The starting design was a 63-residue minibinder that laid its second strand along an exposed strand of the target, a DUF1573 domain-containing protein from Gemmata.

Target sequence: MISHAKWAVVAKWALLTGLLAGGGYAGVAGVLQVAGKRTPAGLSVTTPEFDLGEHKAGHVAKVSVQLVNDSPAPARVLGVYKDCTCLMVDAPFPVEIPAGGAITIPVEVVFPAAPGPFVSKLAFFTDEQHIRQLRVKLVGVTSRG

Starting design: GRFKFSFGEKEFIIAAENKKEALRKFKKFFKEMPEEDLKDEELREWIESDNEEPPPGLTVEEI

A model of the two together, with the target as the first chain:
């Protein structure tokens, strides 16, 4: 008698556990996916690192930085930090990235006078409740001659 | 307008309605995301302070 009741309880728990595990796994994965898609993390840089190659000192390399907004709301880029005056960013801040859209920001890099490898960095800042940075690294080699 | 902050070899450009707001935004962004390259003790002390006058090592101009 108790064995049949135990089987019914076990089957219920197995189904409930399976549903909770499957639904909880899917729900947790869905919540994590939705949270990841709904959080300000919907903003990204298509190319986070540019390899500029080897060029002479004073060479001006030109790249296009694409900022993508996969979120359902528009985003604003308020400004940019440049770790070197060798970087030139010409953008009409504040710049809006439409919901589900992208913008392209032209960037120029003047190759340093000192020969050898160099790294320069940009960080774009958004107007959010949380400070957000969209970072880009530009690497190159100034040739000796 | 847009405001350019120059300090050492570094630049920060931010949209703001006026210089006072630009200074506030500059302090806010750097307070929350300190950079290893921000070694100027006078600038670091100013960023942490209520002082609105920037130190000599920080140039601010509207562009």
């Amino acid at each position: 008698m108790i064995s049949h009741a135990k089987w019914a309880v076990v089957a219920k728990w197995a189904l409930l556990t399976g549903l909770l595990a499957g639904g909880g796994y899917a729900g947790v994965a869905g919540v994590l996916q939705v949270a990841g898609k709904r959080t300000p993390a919907g903003l990204s840089v298509t190319t986070p690192e540019f390899d500029l190659g080897e060029h002479k000192a004073g060479h001006v390399a030109k790249v296009s930085v694409q900022l993508v907004n996969d979120s359902p709301a528009p985003a604003r880029v308020l400004g940019v930090y440049k770790d070197c005056t060798c970087l030139m960013v010409d953008a009409p801040f504040p710049v809006e990235i439409p919901a589900g859209g992208a913008i392209t920001i032209p960037v120029e890099v003047v190759f340093p006078a000192a020969p050898g490898p160099f790294v320069s960095k940009l960080a774009f800042f958004t107007d959010e409740q949380h400070i957000r940075q969209l970072r880009v690294k530009l690497v190159g080699v100034t040739s000796r001659g | 307008g847009r405001f350019k902050f120059s300090f050492g070899e570094k630049e920060f450009i931010i949209a703001a309605e006026n210089k006072k707001e630009a200074l506030r935004k500059f302090k806010k962004f750097f307070k929350e995301m300190p950079e290893e390259d921000l070694k100027d003790e006078e600038l670091r002390e100013w960023i942490e302070s209520d002082n609105e006058e920037p130190p000599p090592g920080l140039t601010v101009e509207e562009i």

Binder residues E9, E11, I13 and A15 formed backbone hydrogen bonds with target residues T85, K82, V80 and L78, respectively. Around this seam, the binder's first strand reached the target's A91–F93 loop, and its first helix rested against target F125 and I131. Throughout, residues numbered 63 or below are the binder's, and higher numbers are the target's.

All structures and binding effects described here were computed by a prediction model, not measured. Each mutant was made from, and compared with, the best design so far, called the template.

## Mutant 1: E9S, K10R, A15K

This mutant was predicted to bind far worse than the starting design. S9 kept the backbone bond to target T85, and R10 added a hydrogen bond to Y81. K15, however, lost the backbone bond to L78, suggesting that a long, charged side chain fitted poorly beside the target's nonpolar F93 and P94.

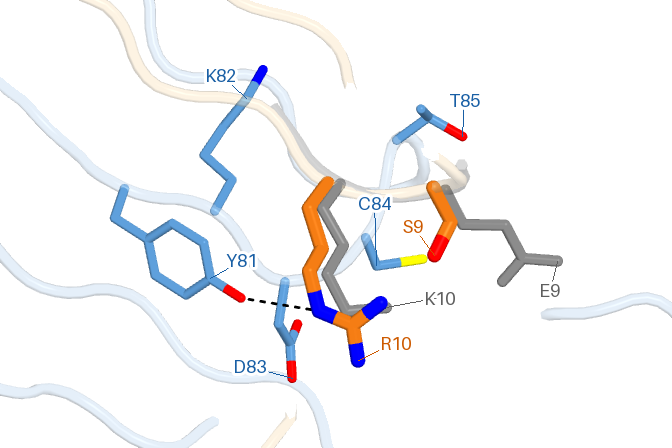
K10R and E9S near target Y81, D83 and T85, with old side chains in gray, new ones in orange and target residues in blue. Each close-up shows one of several predicted models, with close polar atoms joined by dashes; the text goes by what most predictions agree on, which may be fewer bonds.

## Mutant 2: F7D, I13F, M33Q

Predicted binding was worse with these mutations. D7 gave up the phenylalanine's contact with target Y81, and the bulkier F13 lay against K82 instead of F93. In the loop after the first helix, Q33 gained hydrogen bonds to target Q133 and R135, which perhaps could not repay the lost hydrophobic packing.

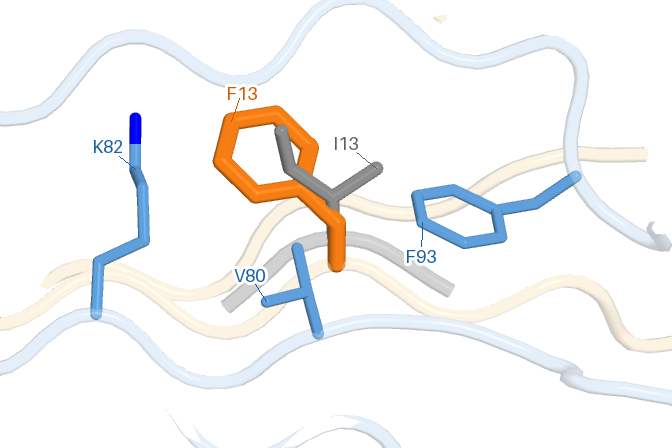
I13F with target V80, K82 and F93.

## Mutant 3: K28E, F30M, D37E

This combination was predicted to bind better and became the template. E28 traded contact with target I131 for a salt bridge to R132, which binder E32 now also paired with. The longer E37 reached target K121, though it sat close to the like-charged D83. Position 30 stayed out of the interface, so matching the target's positive charges is the likeliest explanation.

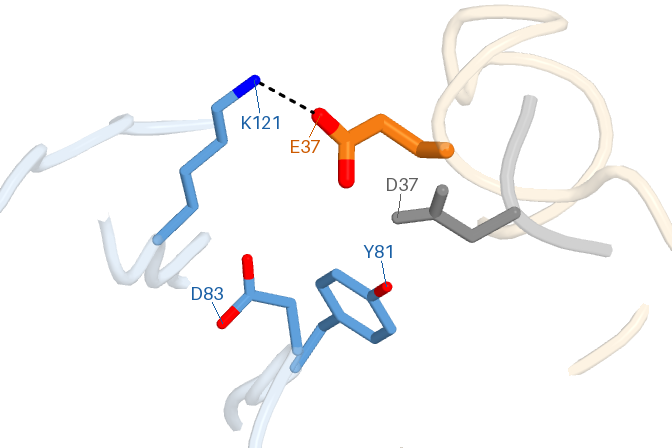
D37E with target Y81, D83 and K121.

## Mutant 4: M33L, E37A

The pair was predicted to bind worse. L33 touched target Y81 and F125 just as methionine had, while A37 lost the salt bridge to K121. That bridge may have been worth more than relief from the repulsion with D83.

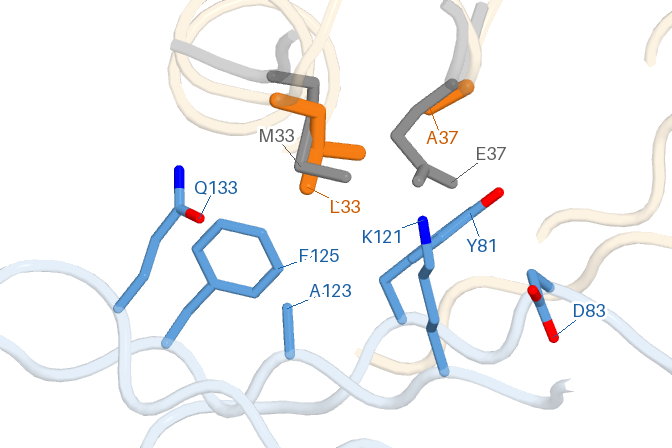
M33L and E37A near target Y81, D83, K121 and F125.

## Mutant 5: R2V, F12I, E28F

These mutations also lowered predicted binding. V2 only grazed the target loop where arginine had touched P92 and bonded to the F93 backbone. F28 met target E128 but could not replace the salt bridge to R132. I12 added Y81 to its F125 contact, so the losses probably lay elsewhere.

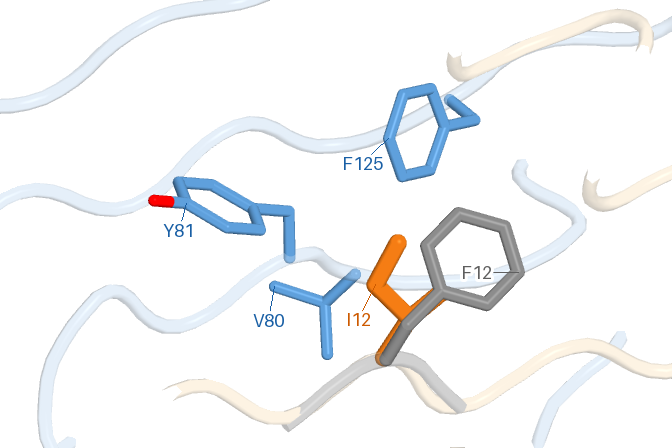
F12I with target V80, Y81 and F125.

## Mutant 6: E9Q, A15E, E32I

The prediction here was far worse binding. Q9 held its backbone bond, but E15, like lysine before it, lost the one to target L78. I32 spread across target F125 and I131–Q133 at the cost of its salt bridge to R132. Broader contact seemingly did not offset a frayed strand and a missing charge pair.

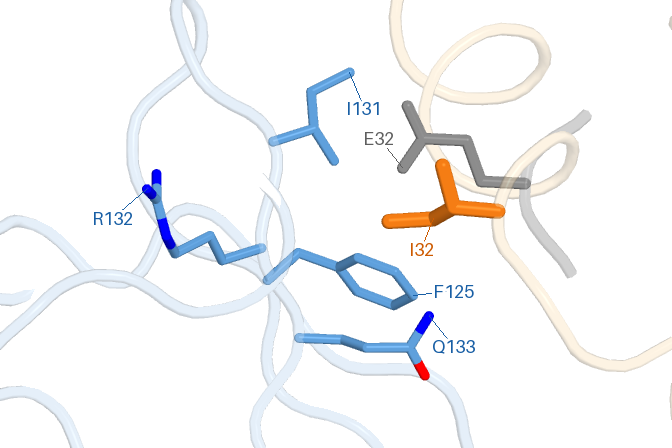
E32I with target F125, I131, R132 and Q133.

## Mutant 7: R2K, F7I, E37V

This mutant was predicted to bind worse than the template. K2 lost the hydrogen bond to target F93, and I7 no longer reached Y81. V37 did touch Y81 but gave up the K121 salt bridge. Binder E28 also lost its bridge to R132, leaving several plausible causes.

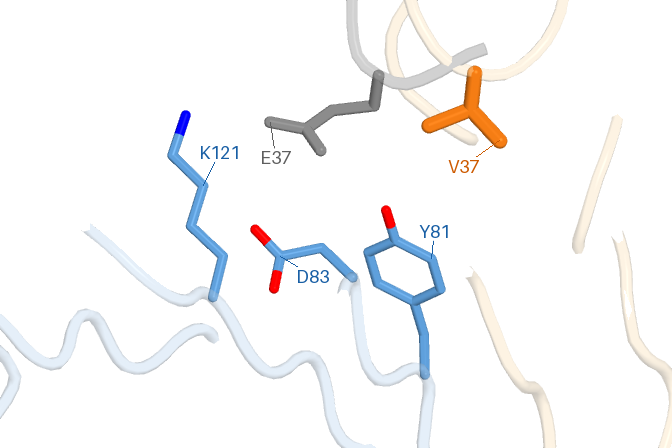
E37V with target Y81, D83 and K121.

## Mutant 8: E9D, A15N, F29A

Binding was again predicted to be worse. D9 and N15 kept their backbone bonds, but N15 lost contact with target F93. A29 retained only F125 of the phenylalanine's partners, and both salt bridges to R132 disappeared. A large side chain at 29 may help position the helix.

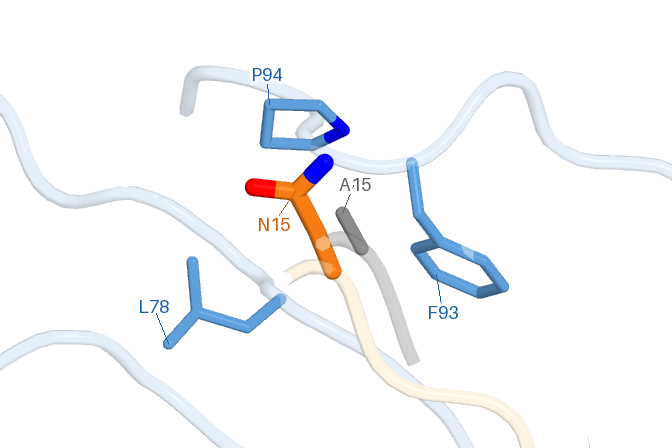
A15N with target L78, F93 and P94.

## Mutant 9: F3W, F12V

These two mutations were predicted to improve binding, giving a new template. V12 touched both target Y81 and F125, and neighboring binder I14 shifted from L78 to F125. A compact, β-branched residue suits a strand and may have let the surfaces settle together. W3 made no lasting contact with the target but could have contributed through the binder's fold.

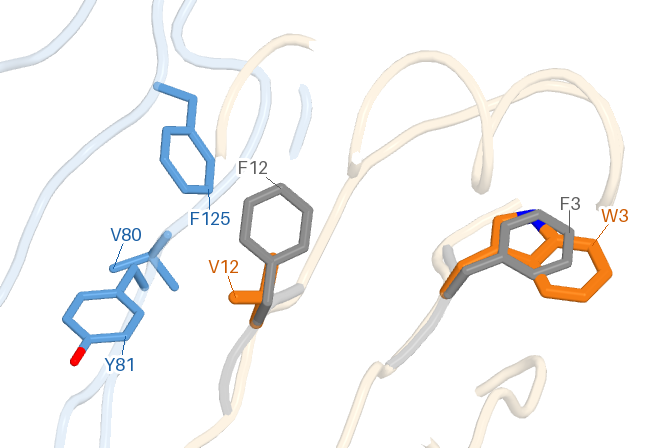
F12V and F3W, shown with target V80, Y81 and F125.

## Mutant 10: E11D, A15M, P34A

Predicted binding fell sharply. D11 and M15 kept their predecessors' contacts, including the salt bridge from position 11 to target K82. A34 lost touch with R135, and binder V12 and I14 both left F125. Crowding by methionine might have shifted the strand, but the contacts do not clearly explain so large a drop.

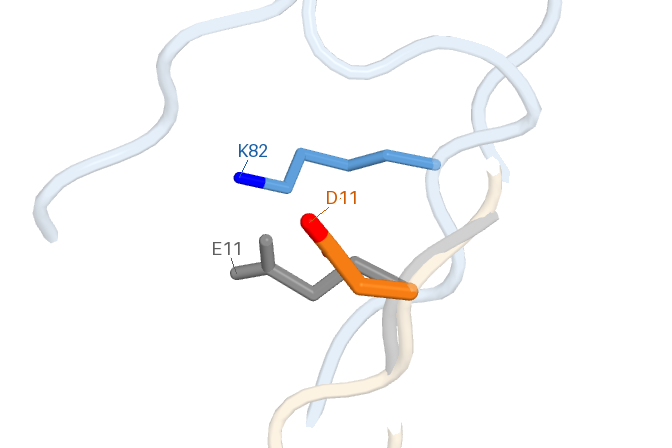
E11D with target K82.

## Mutant 11: E9G, E11Q, M33E

This set was predicted to bind worse. G9 preserved the backbone bond to target T85, while Q11 reduced the K82 salt bridge to a neutral hydrogen bond. E33 paired with target R135 but abandoned Y81, so the new charge pair apparently did not cover the losses.

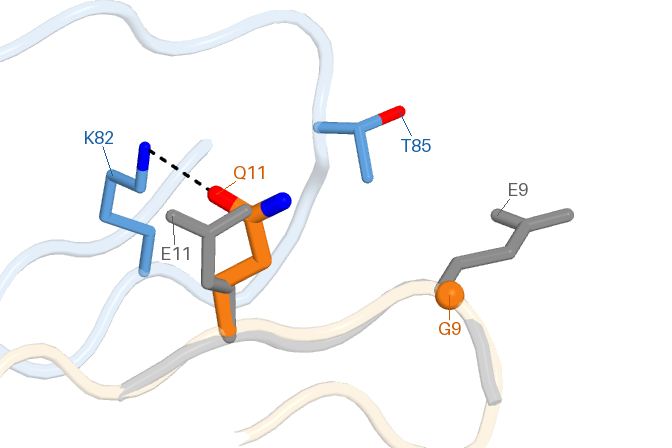
E11Q and E9G with target K82 and T85.

## Mutant 12: V12I, E32W, M33S

The model predicted far worse binding for this mutant. I12 touched the same target rings as valine, making the other mutations likelier causes. W32 lost the R132 salt bridge and only brushed the target, and the small S33 left Y81. Binder E28 lost its bridge to R132 too.

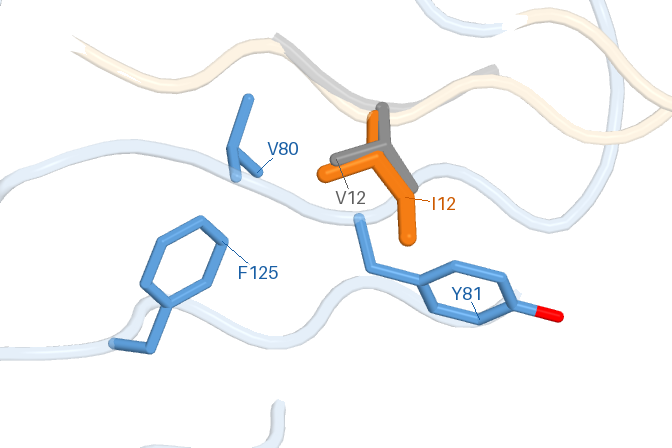
V12I with target V80, Y81 and F125.

## Mutant 13: K10M, F29Q, M33F

Predicted binding was about the same, so the template stayed. M10 lost the hydrogen bond to target Y81 and the contact with D83. Q29 left L78 but gained hydrogen bonds to Q133 and the T126 backbone, while F33 covered Y81, F125 and Q133. Gains and losses may have cancelled.

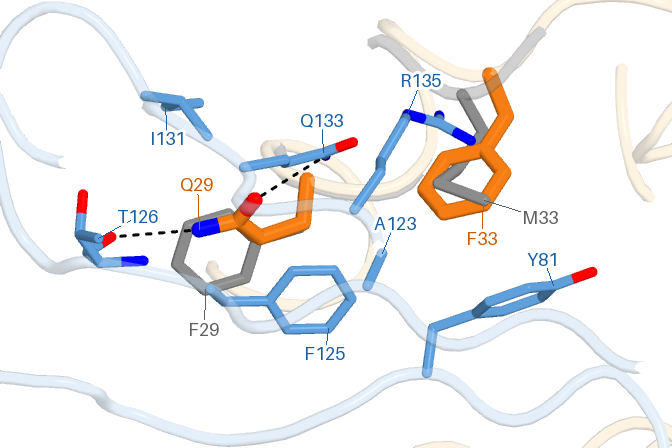
F29Q and M33F near target Y81, F125, T126 and Q133.

## Mutant 14: E11M, I13V, F29L

This trio was predicted to bind worse. M11 still lay against target K82 but had no charge to pair with it. V13 kept its backbone bond to V80, L29 lost contact with L78, and binder I14 slipped off F125. Either the missing salt bridge or the thinner packing could account for the decline.

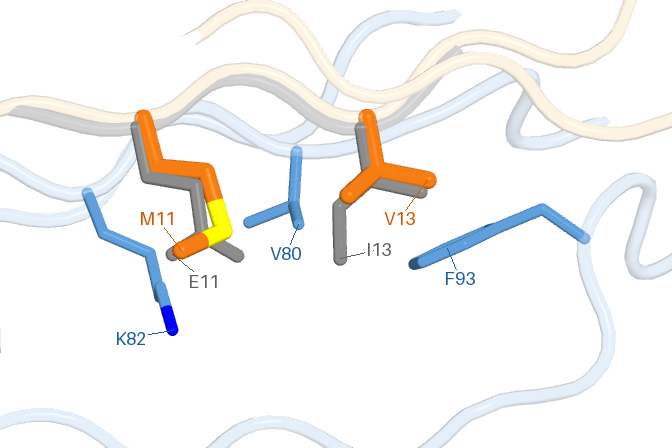
I13V and E11M with target V80, K82 and F93.

## Mutant 15: E9D, E11P, M33P

These mutations gave far worse predicted binding. D9 lost the backbone bond to target T85, P11 lost the K82 salt bridge, and P33 left Y81. Aspartate at 9 had kept its bond in mutant 8, so the nearby proline, which restricts the backbone and lacks an amide hydrogen, may have distorted this end of the strand.

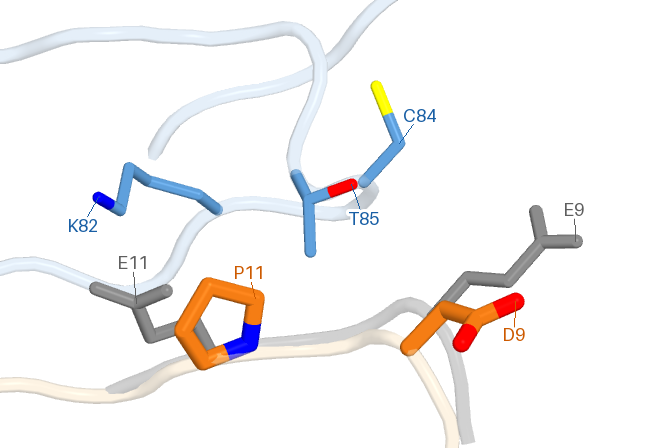
E11P and E9D with target K82, C84 and T85.

## Mutant 16: R2E, N51D

Predicted binding was essentially unchanged, and neither mutation was kept. E2 exchanged arginine's packing against target F93 for a hydrogen bond to its backbone, while position 51 remained outside the interface. Position 2 appeared to tolerate either charge.

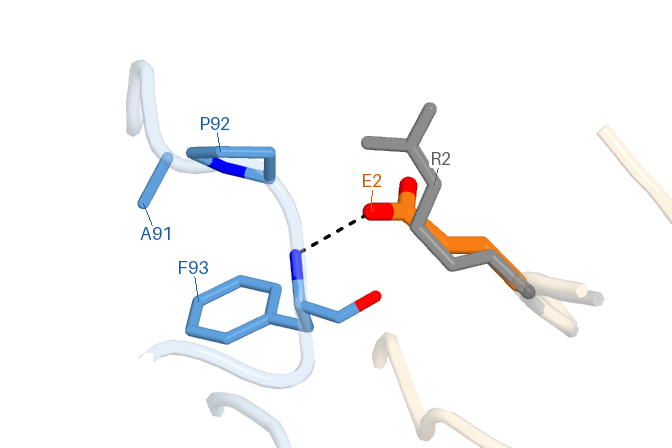
R2E with target A91, P92 and F93.

## Mutant 17: R2E, F29Y, E45A

This mutant was predicted to bind better and became the template. Y29 left target L78 but kept F125, added contacts with T126 and R132, and hydrogen-bonded to the T126 backbone. E2 both touched and bonded to F93, while A45, on the second helix, did not engage the target. Since R2E had made little difference in mutant 16, tyrosine's pairing of a ring with a hydroxyl is the likeliest source of the gain, though it was never tested alone.

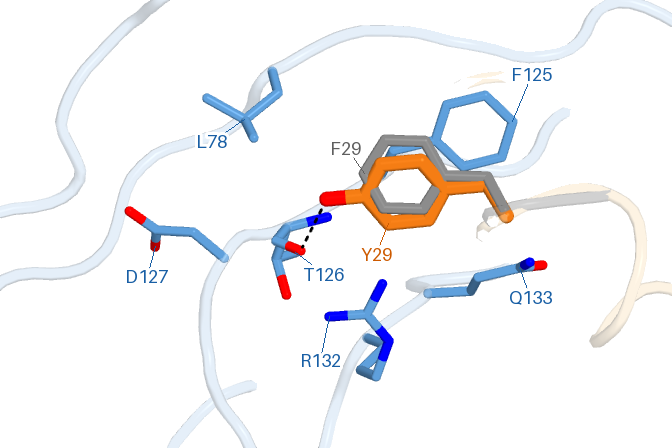
F29Y near target L78, F125, T126, R132 and Q133.

## Mutant 18: Y29R, E32D, P34I

Binding was predicted to be far worse. R29 still bonded to the target's backbone but brought a positive charge close to R132. The shorter D32 kept its salt bridge yet lost the backbone bond to R135, and I34 lost contact with R135 as well. Repulsion and a looser hold on this loop plausibly combined.

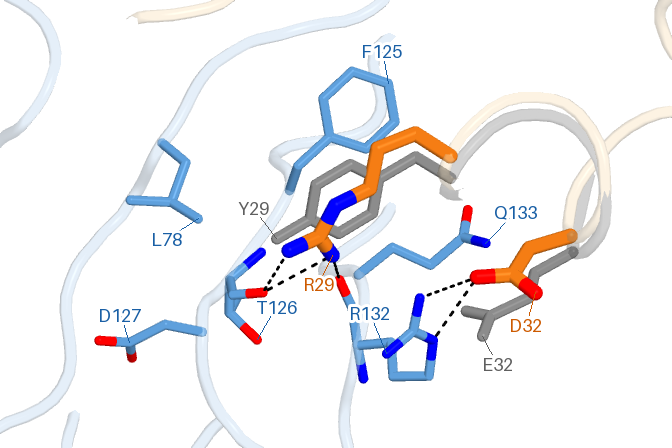
Y29R and E32D near target F125, T126, R132 and Q133.

## Mutant 19: E2Y, K10E, I13M

These changes were predicted to bind far worse. Y2 added contact with target P92, and M13 moved from F93 to V80. E10 kept lysine's contacts but placed an acid beside target D83. Farther away, binder Y29 lost its bond to T126 and E32 its bridge to R132, hinting at a shift that the local contacts do not readily explain.

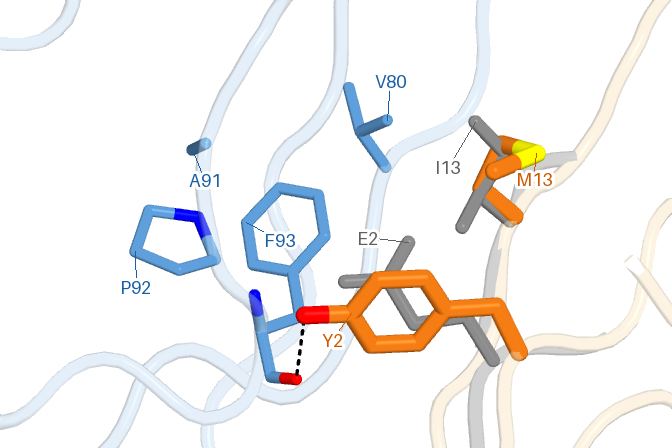
I13M and E2Y with target V80, A91, P92 and F93.

## What this target wants

The best design was mutant 17, predicted to bind far better than the start. It carried R2E, F3W, F12V, K28E, F29Y, F30M, D37E and E45A.

Final design: GEWKFSFGEKEVIIAAENKKEALRKFKEYMKEMPEEELKDEELRAWIESDNEEPPPGLTVEEI

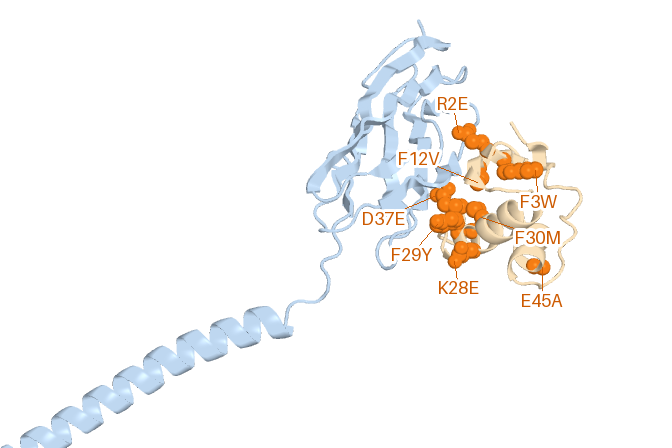
The final complex, with the target in pale blue, the binder in pale orange and side chains that differ from the start as orange spheres.

Mutations always came in groups, so preferences at single positions are inferences. The predictions favor an intact strand pairing through binder positions 9, 11, 13 and 15. Along that strand, they favor valine at 12 against target Y81 and F125, isoleucine at 13 and a small alanine at 15 beside F93. Every mutant that replaced I13 or A15 was predicted to bind worse.

Around the strand, the predictions favor glutamates facing the target's positive charges: binder 11 with K82, 28 and 32 with R132, and 37 with K121. They also favor tyrosine at 29, covering target F125 while bonding to the T126 backbone, and a sizeable nonpolar residue at 33 against Y81, followed by proline at 34.

The changes to avoid, by the same predictions, are larger residues at 15, proline in the pairing strand, a positive charge next to target R132, and swapping those glutamates for hydrophobic side chains.